The target is a cysteine hydrolase.

Target sequence: MKKALIVIDVQNYFINEHTAHIPSRIAEYIGRNGSEYGAVLFTKFVNNEKSNFFLAHGWDKCTEPPETDIHPTLARLANNGNSHVFEKDTFSAFKNQRLVDVLRKKGINEIHLCGTDTEACVLSSAYDGFDLGFTVKVLTDLCGTMNGAEFQESAKKIIEWTFERPAANNARKTMP

Starting minibinder sequence: MMSARERYEELLEELKRLFKEVIESTDDPARKKHVRSVYKFAEAEFEELEEEGDYEELSELAEAYIRWLRMQ

Computed backbone of the complex, before any changes:
């Protein structure tokens, strides 16, 4: 199996009324489909005083538990002996070199992304994964954003335009 | 001194009480429905995992749910 699932930042801080359905939906998806993946990886955003969120914007949220905890409906799956949890203080999961190294070591060439926030950590990770040479699929039904429906729909349009199968991408006739 | 099993059983009883208290005290219908769905998921999860008998891992999971409920 040459594909991995990456569950991005599904943590207590990122779950509000707009994302409330995401943790259980992902847990059910892993239960049904997890055996089709060569790896199921989790990322965990942990902010700190050295992050650009803190330095550039003074954004000081999500620095410690319970905010940083992976949502309890996913906690067991994240702590499974074959699971990997990767901390980051960036938008993109692929700024964590250990994550990239694990994917390469396992011979993964296709990544499936889910989690929060659709327009932020998910979208940035999709672009970075693409630029690193992976085939990228974003499972938009398993993605959510704290910022609500307009942000979700905008991000979904960008994702579908950019990362859909070749037929959809061939509709783009301008710059790559 | 409590055994690992006894400590887990106390945490699980606390967790059940806290779920019910949070559901009852939540006025927003969408939020109430969400906490109910998490409770339903957790019940099935604990039932399944208890067959394996790793009470320290079960306690850590129960504490994760308790921490989440306390943010609610």
């Amino acid at each position: 199996m040459k594909k991995a699932l990456i569950v991005i930042d599904v943590q207590n801080y990122f779950i509000n009324e707009h994302t409330a359905h995401i943790p259980s939906r992902i847990a059910e998806y892993i239960g049904r489909n997890g055996s089709e993946y060569g790896a199921v990886l989790f990322t965990k955003f942990v902010n700190n005083e050295k992050s650009n969120f803190f330095l550039a914007h003074g954004w000081d949220k999500c620095t410690e538990p319970p905010e940083t905890d992976i949502h309890p409906t996913l906690a067991r799956l994240a702590n499974n002996g074959n699971s990997h949890v990767f901390e980051k203080d960036t938008f993109s999961a692929f700024k964590n070199q250990r994550l990239v190294d694990v994917l390469r070591k396992k011979g993964i060439n296709e990544i499936h992304l889910c989690g929060t926030d659709t327009e932020a950590c998910v979208l940035s990770s999709a672009y970075d994964g693409f630029d690193l040479g992976f085939t990228v699929k974003v499972l938009t039904d398993l993605c959510g954003t704290m910022n609500g429906a307009e942000f979700q729909e905008s991000a979904k349009k960008i994702i579908e335009w950019t990362f859909e199968r070749p037929a959809a991408n061939n509709a783009r006739k301008t710059m790559p | 001194m409590m055994s690992a099993r006894e400590r887990y059983e106390e945490l699980l009883e606390e967790l059940k009480r806290l779920f019910k208290e949070v559901i009852e005290s939540t006025d927003d219908p969408a939020r109430k429905k969400h906490v109910r769905s998490v409770y339903k998921f957790a019940e099935a999860e604990f039932e399944e995992l208890e067959e394996e008998g790793d009470y320290e891992e079960l306690s850590e999971l129960a504490e994760a749910y308790i921490r989440w409920l306390r943010m609610q």

Every structure and binding effect described here is a computed prediction, not a measurement.

In our computational screen, L to V at position 61 of the binder is predicted to weaken binding relative to the starting design, which remains the template, the best design so far. In helix 3, L61 grazes target P72, A75 and R76, while V61 rests against R76 alone. Binder H34 also loses its hydrogen bond to the backbone of target A20, so the shorter, branched side chain may shift how the binder sits.

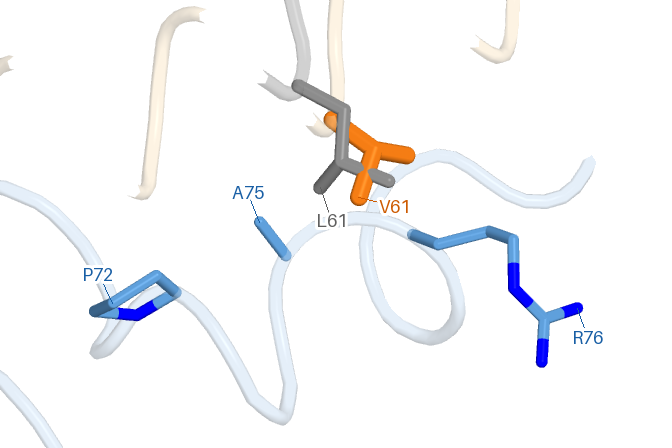
L to V at position 61, with the old side chain gray, the new one orange, and target P72, A75 and R76 blue. The close-ups each come from a single predicted structure, whose polar contacts are dashed; a bond that most other predictions lack is treated as absent in the text.

Trying R to E at position 67: binding drops steeply, per model. R67, in helix 3 of the template, forms a salt bridge with target D69, whereas the mutant cannot be placed reliably on the target. Reversing the charge likely turns attraction into repulsion.

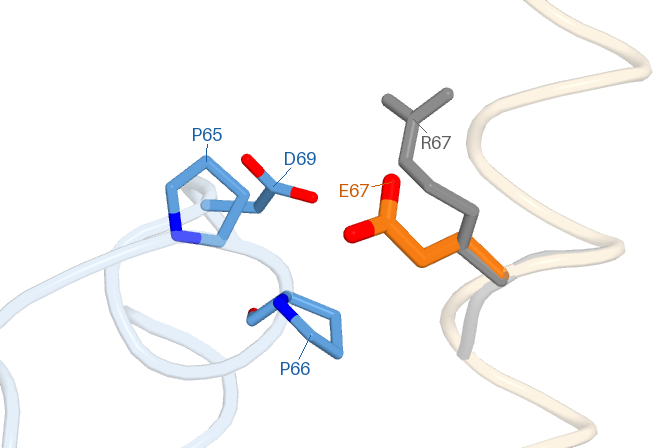
R to E at position 67, overlaid on the template's pose, with target P65, P66 and D69.

Carrying R to K at position 31, S to E at position 37 and E to A at position 47, the binder is improved in predicted binding and becomes the template. None of these helix 2 positions holds a lasting contact with the target before or after. The contacts do not explain the gain, and no single swap can be credited.

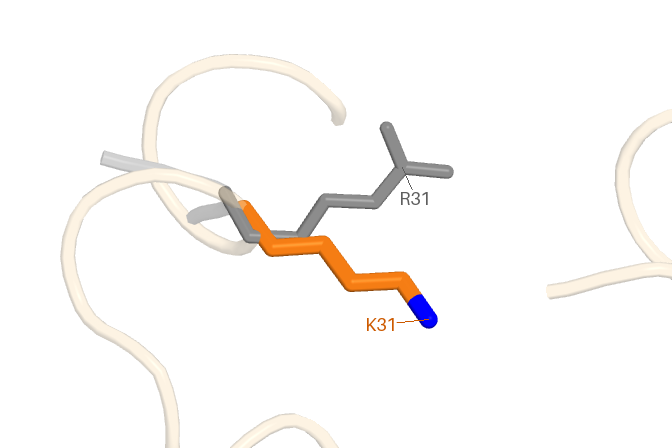
R to K at position 31, with no target residue near enough to draw.

E to D at position 57 probably makes little difference to modelled binding, and the template keeps E57. This helix 3 residue only brushes target R76, and the shorter D57 makes no consistent contact. So faint a touch appears dispensable.

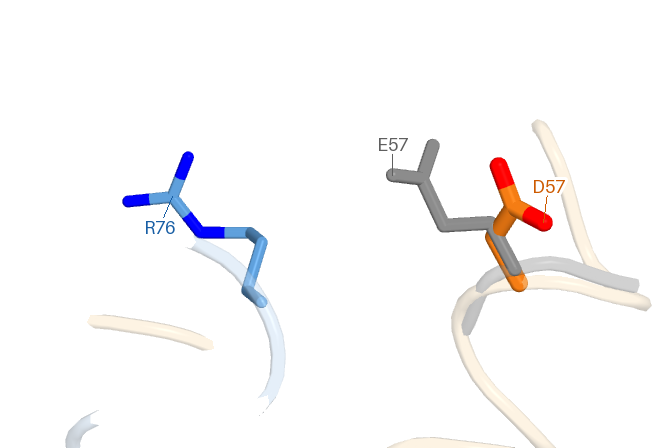
E to D at position 57, with target R76.

The combination of L to V at position 49, E to D at position 57 and R to E at position 67 seems to hurt predicted binding badly. Template L49 leans on target R76, E57 grazes it, and R67 pairs with target D69; the mutant has no dependable placement. The swap at 57 is neutral alone, while the charge reversal at 67 could by itself account for the loss.

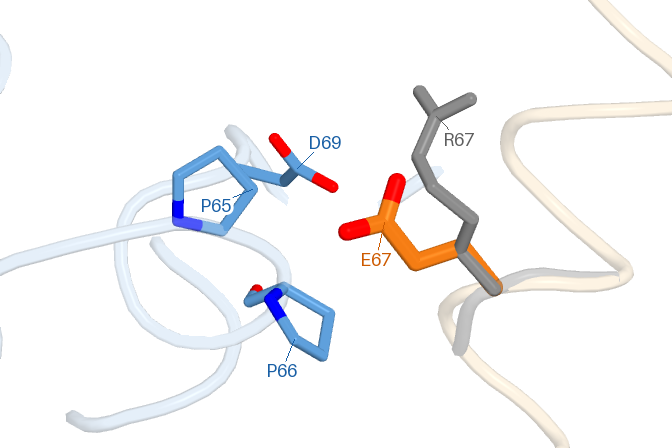
R to E at position 67 in the triple mutant, overlaid on the template's pose, with target P65, P66 and D69.

The binder bearing A to E at position 64 is predicted to underperform the template by a wide margin. A64, in helix 3, lightly touches target P72. E64 grazes target P72 and A75, and neighboring binder Y65 loses its packing against target T73. A long, charged side chain may fit poorly beside these nonpolar residues.

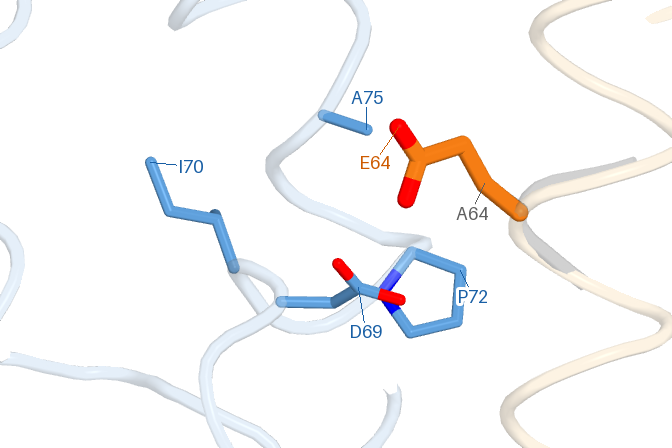
A to E at position 64, with target D69, I70, P72 and A75.

In our computational screen, R to H at position 67 is predicted to weaken binding greatly. The template's salt bridge to target D69 gives way to a complex with no trustworthy arrangement. H is shorter than R and mostly neutral, which suggests that avoiding a negative charge here is not enough: the site seems to need a positive charge with reach.

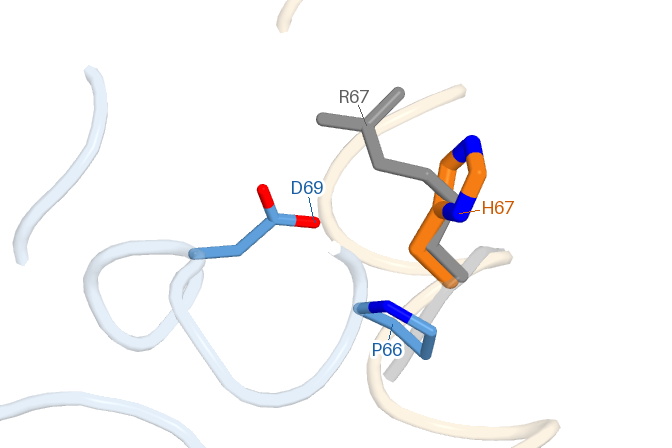
R to H at position 67, overlaid on the template's pose, with target P66 and D69.

Trying E to D at position 45, E to Q at position 57 and A to D at position 64: binding falls sharply, per model. D45 forms a salt bridge with target R76, which E45 only grazes in this template, while Q57 gives up a faint contact with the same residue. D64 puts a negative charge near target D69, and binder Y65 again loses its hold on target T73. The resemblance to the E64 mutant points to position 64, though D64 is not tested alone.

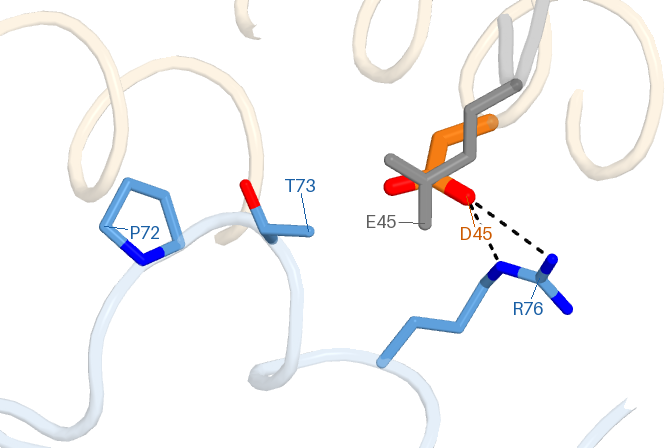
E to D at position 45, with target P72, T73 and R76.

Carrying L to A at position 49, the binder is improved in computed binding and takes over as the template. L49, in helix 2, lies against target R76. A49 hardly reaches it, but binder L61 now packs there instead. Trimming one side chain may give the long target residue room to settle against helix 3.

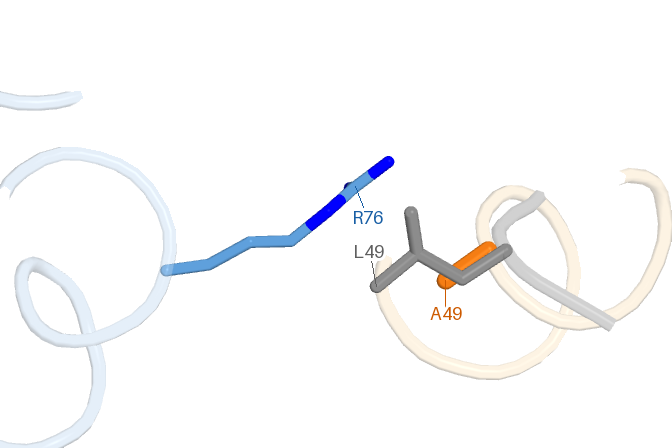
L to A at position 49, with target R76.

A to S at position 64 probably makes no real difference to predicted binding, so A64 stays. A64 skims target P72 and A75, and S64 adds only a light touch on target I70. The site appears to tolerate some polarity if the side chain is small and uncharged.

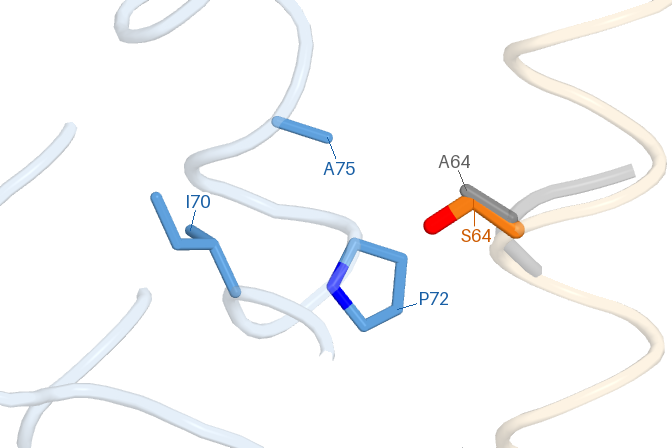
A to S at position 64, with target I70, P72 and A75.

The E to L swap at position 45 seems to hurt modelled binding severely. In helix 2 of the template, E45 makes only glancing contact with target P72 and R76, yet the mutant cannot be positioned with confidence. Those contacts hardly explain so large a loss. The negative charge may matter near target R76 even without a close salt bridge.

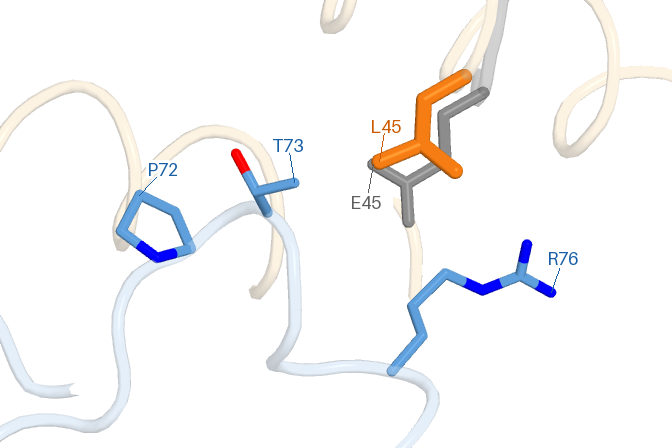
E to L at position 45, with target P72, T73 and R76.

The binder bearing Y to I at position 65, R to Y at position 67 and M to T at position 71 falls far short of the template in predicted binding. Template Y65 covers target P72 and T73, R67 pairs with target D69, and M71 nestles against target N12, P66 and E67. The mutant finds no convincing fit. It gives up a ring at 65, a charge at 67 and a long nonpolar side chain at 71 together, so their costs cannot be separated.

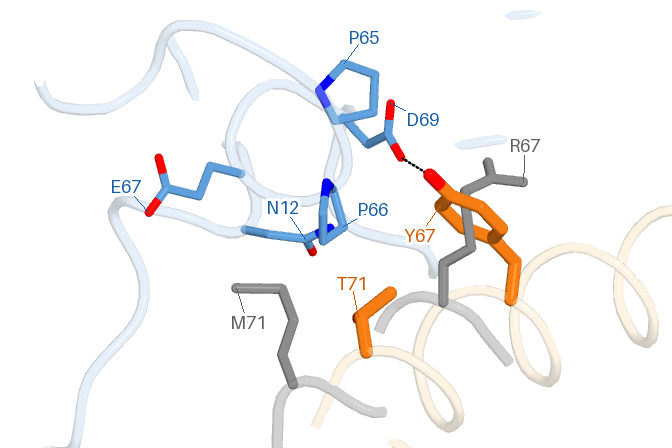
M to T at position 71 and R to Y at position 67, with target N12, P65, P66, E67 and D69.

In our computational screen, E to L at position 43 is predicted to leave binding about the same, and the template stands. Neither side chain at this helix 2 position keeps contact with the target. That may be why the same chemical change is tolerated here and costly at position 45.

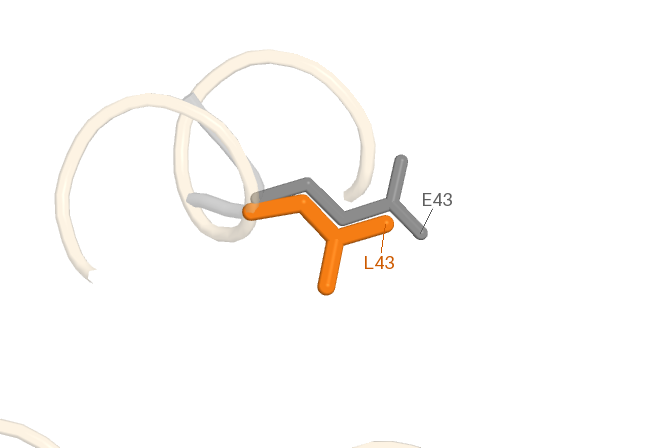
E to L at position 43, with no target residue near enough to draw.

Trying H to G at position 34: binding rises, per model, and this mutant becomes the template. H34, in helix 2, rests on target A20, while G34 only skims target A20 and H21. Binder D28 and K31 now both pack against target E17. Removing the ring may let this end of the helix and the adjoining loop move closer, apparently outweighing a new approach between the positive charges of binder K33 and target R25.

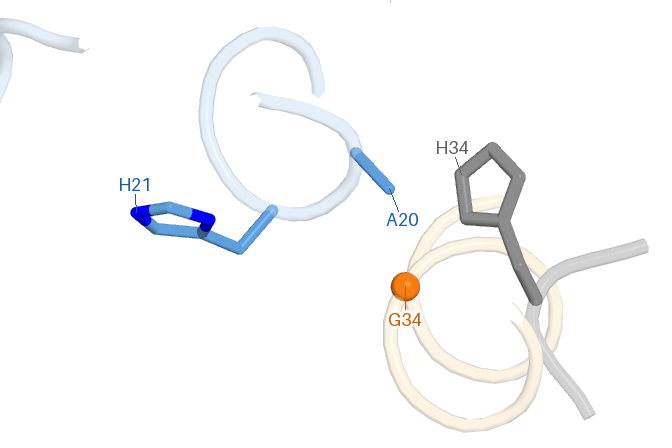
H to G at position 34, with target A20 and H21.

Carrying K to E at position 40, the binder is essentially unchanged in predicted binding, and the swap is not kept. Neither residue at this helix 2 position steadily engages the target. The salt bridge from binder E45 to target R76, present in the current template, disappears at little apparent cost. This fits the idea that the charge at 45 matters more than its exact pairing.

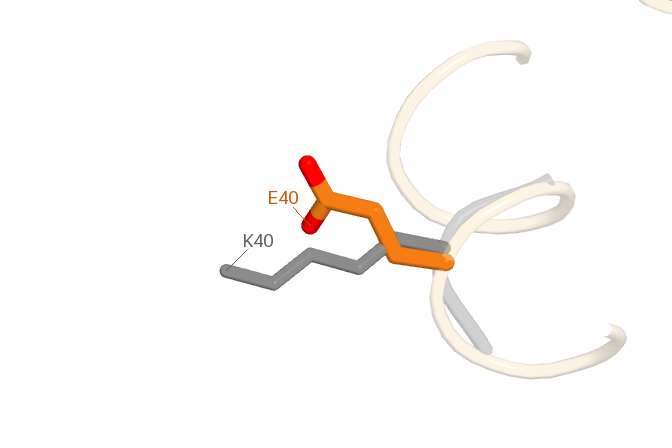
K to E at position 40, with no target residue near enough to draw.

Combining K to F at position 31, F to W at position 41 and A to P at position 64 probably impairs binding, as modelled. F31 keeps the contact with target E17 and adds target N16 and A20. W41 covers target A27, E28 and T73 just as F41 does, and P64 presses more closely on target P72. However, binder L61 loses its packing with target R76, and binder W68 its hydrogen bond to target H71. P64 may distort helix 3, which carries both residues, but no mutant isolates it.

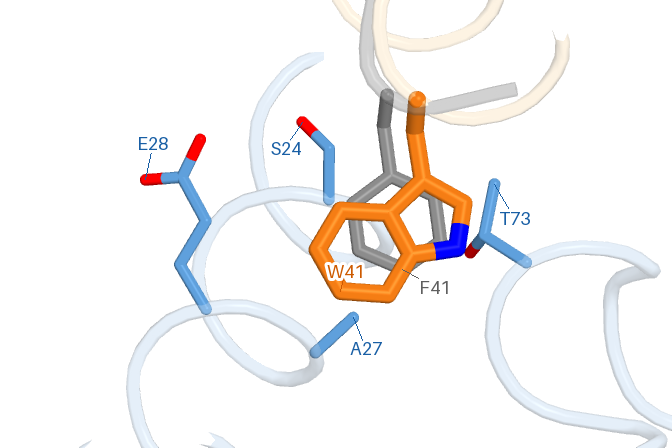
F to W at position 41, with target S24, A27, E28 and T73.

The combination of K to I at position 33, Y to I at position 65 and R to W at position 67 seems to hurt computed binding greatly. It removes the like charge near target R25, but also the ring lying on target P72 and T73 and the partner for target D69. No reliable complex emerges. Any relief at 33 is likely swamped by the losses in helix 3.

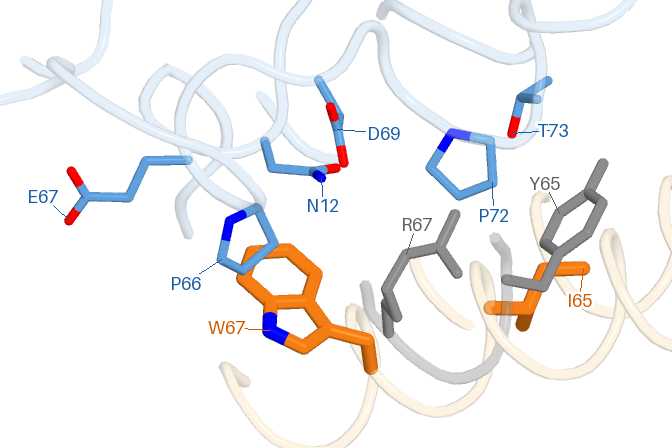
R to W at position 67 and Y to I at position 65, with target N12, P66, E67, D69, P72 and T73.

The binder bearing Y to E at position 65 is predicted to underperform the template heavily. Y65 lies against target P72 and T73, and with E65 the binder has no well-defined seat on the target. Aromatic rings pack well against proline, and a flexible acid likely cannot replace that broad surface.

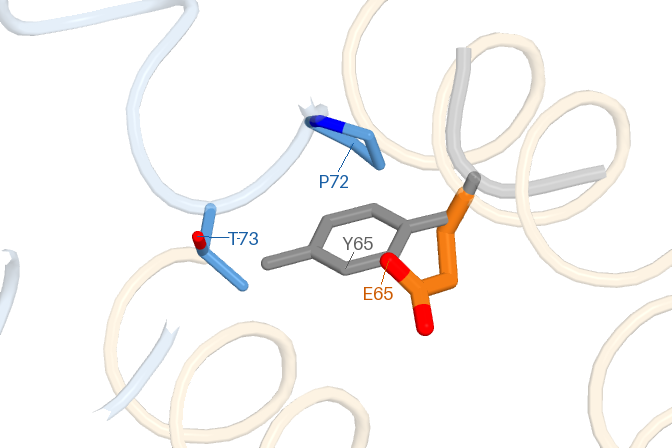
Y to E at position 65, overlaid on the template's pose, with target P72 and T73.

The best design overall is the last template: MMSARERYEELLEELKRLFKEVIESTDDPAKKKGVREVYKFAEAEFAEAEEEGDYEELSELAEAYIRWLRMQ

It carries R to K at position 31, H to G at position 34, S to E at position 37, E to A at position 47 and L to A at position 49. Its predicted binding is far better than that of the starting design, and its interface is modelled with confidence.

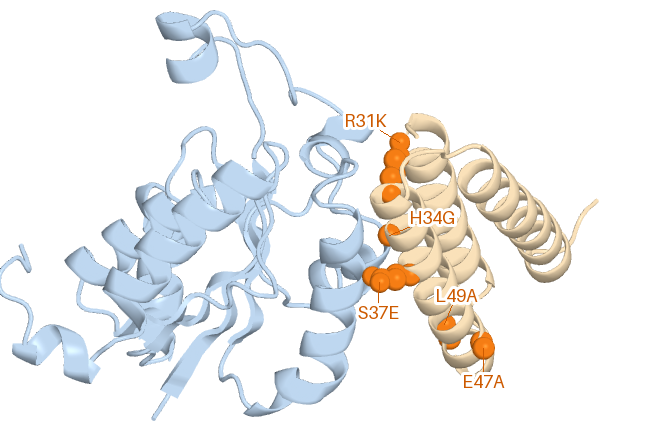
The final complex, with the target pale blue, the binder pale orange and the side chains that differ from the start as orange spheres.

Against this target, the predictions favor an interface carried by binder helices 2 and 3. Single swaps give the clearest support for a long positive side chain at 67 facing target D69, an aromatic ring at 65 over target P72 and T73, and an acid at 45 near target R76.

The final model adds contacts whose individual worth is untested. Binder W68 hydrogen bonds to target H71 and lies against target N12 and P72, while binder M71 meets target N12, P66 and E67. In helix 2, nonpolar V38 covers target H71 and T73, and F41 covers target A27, E28 and T73. Binder E37, which has no steady partner when introduced, now forms a salt bridge with target R25.

The predictions also favor small residues at the edges: A at 49, with binder L61 packing against target R76, and G at 34, with binder D28 and K31 reaching target E17. Position 64 does best small and uncharged, as A or S. The predictions argue against an acid at 64 or 65, L at 45, V at 61 and the loss of R67, and more tentatively against P at 64.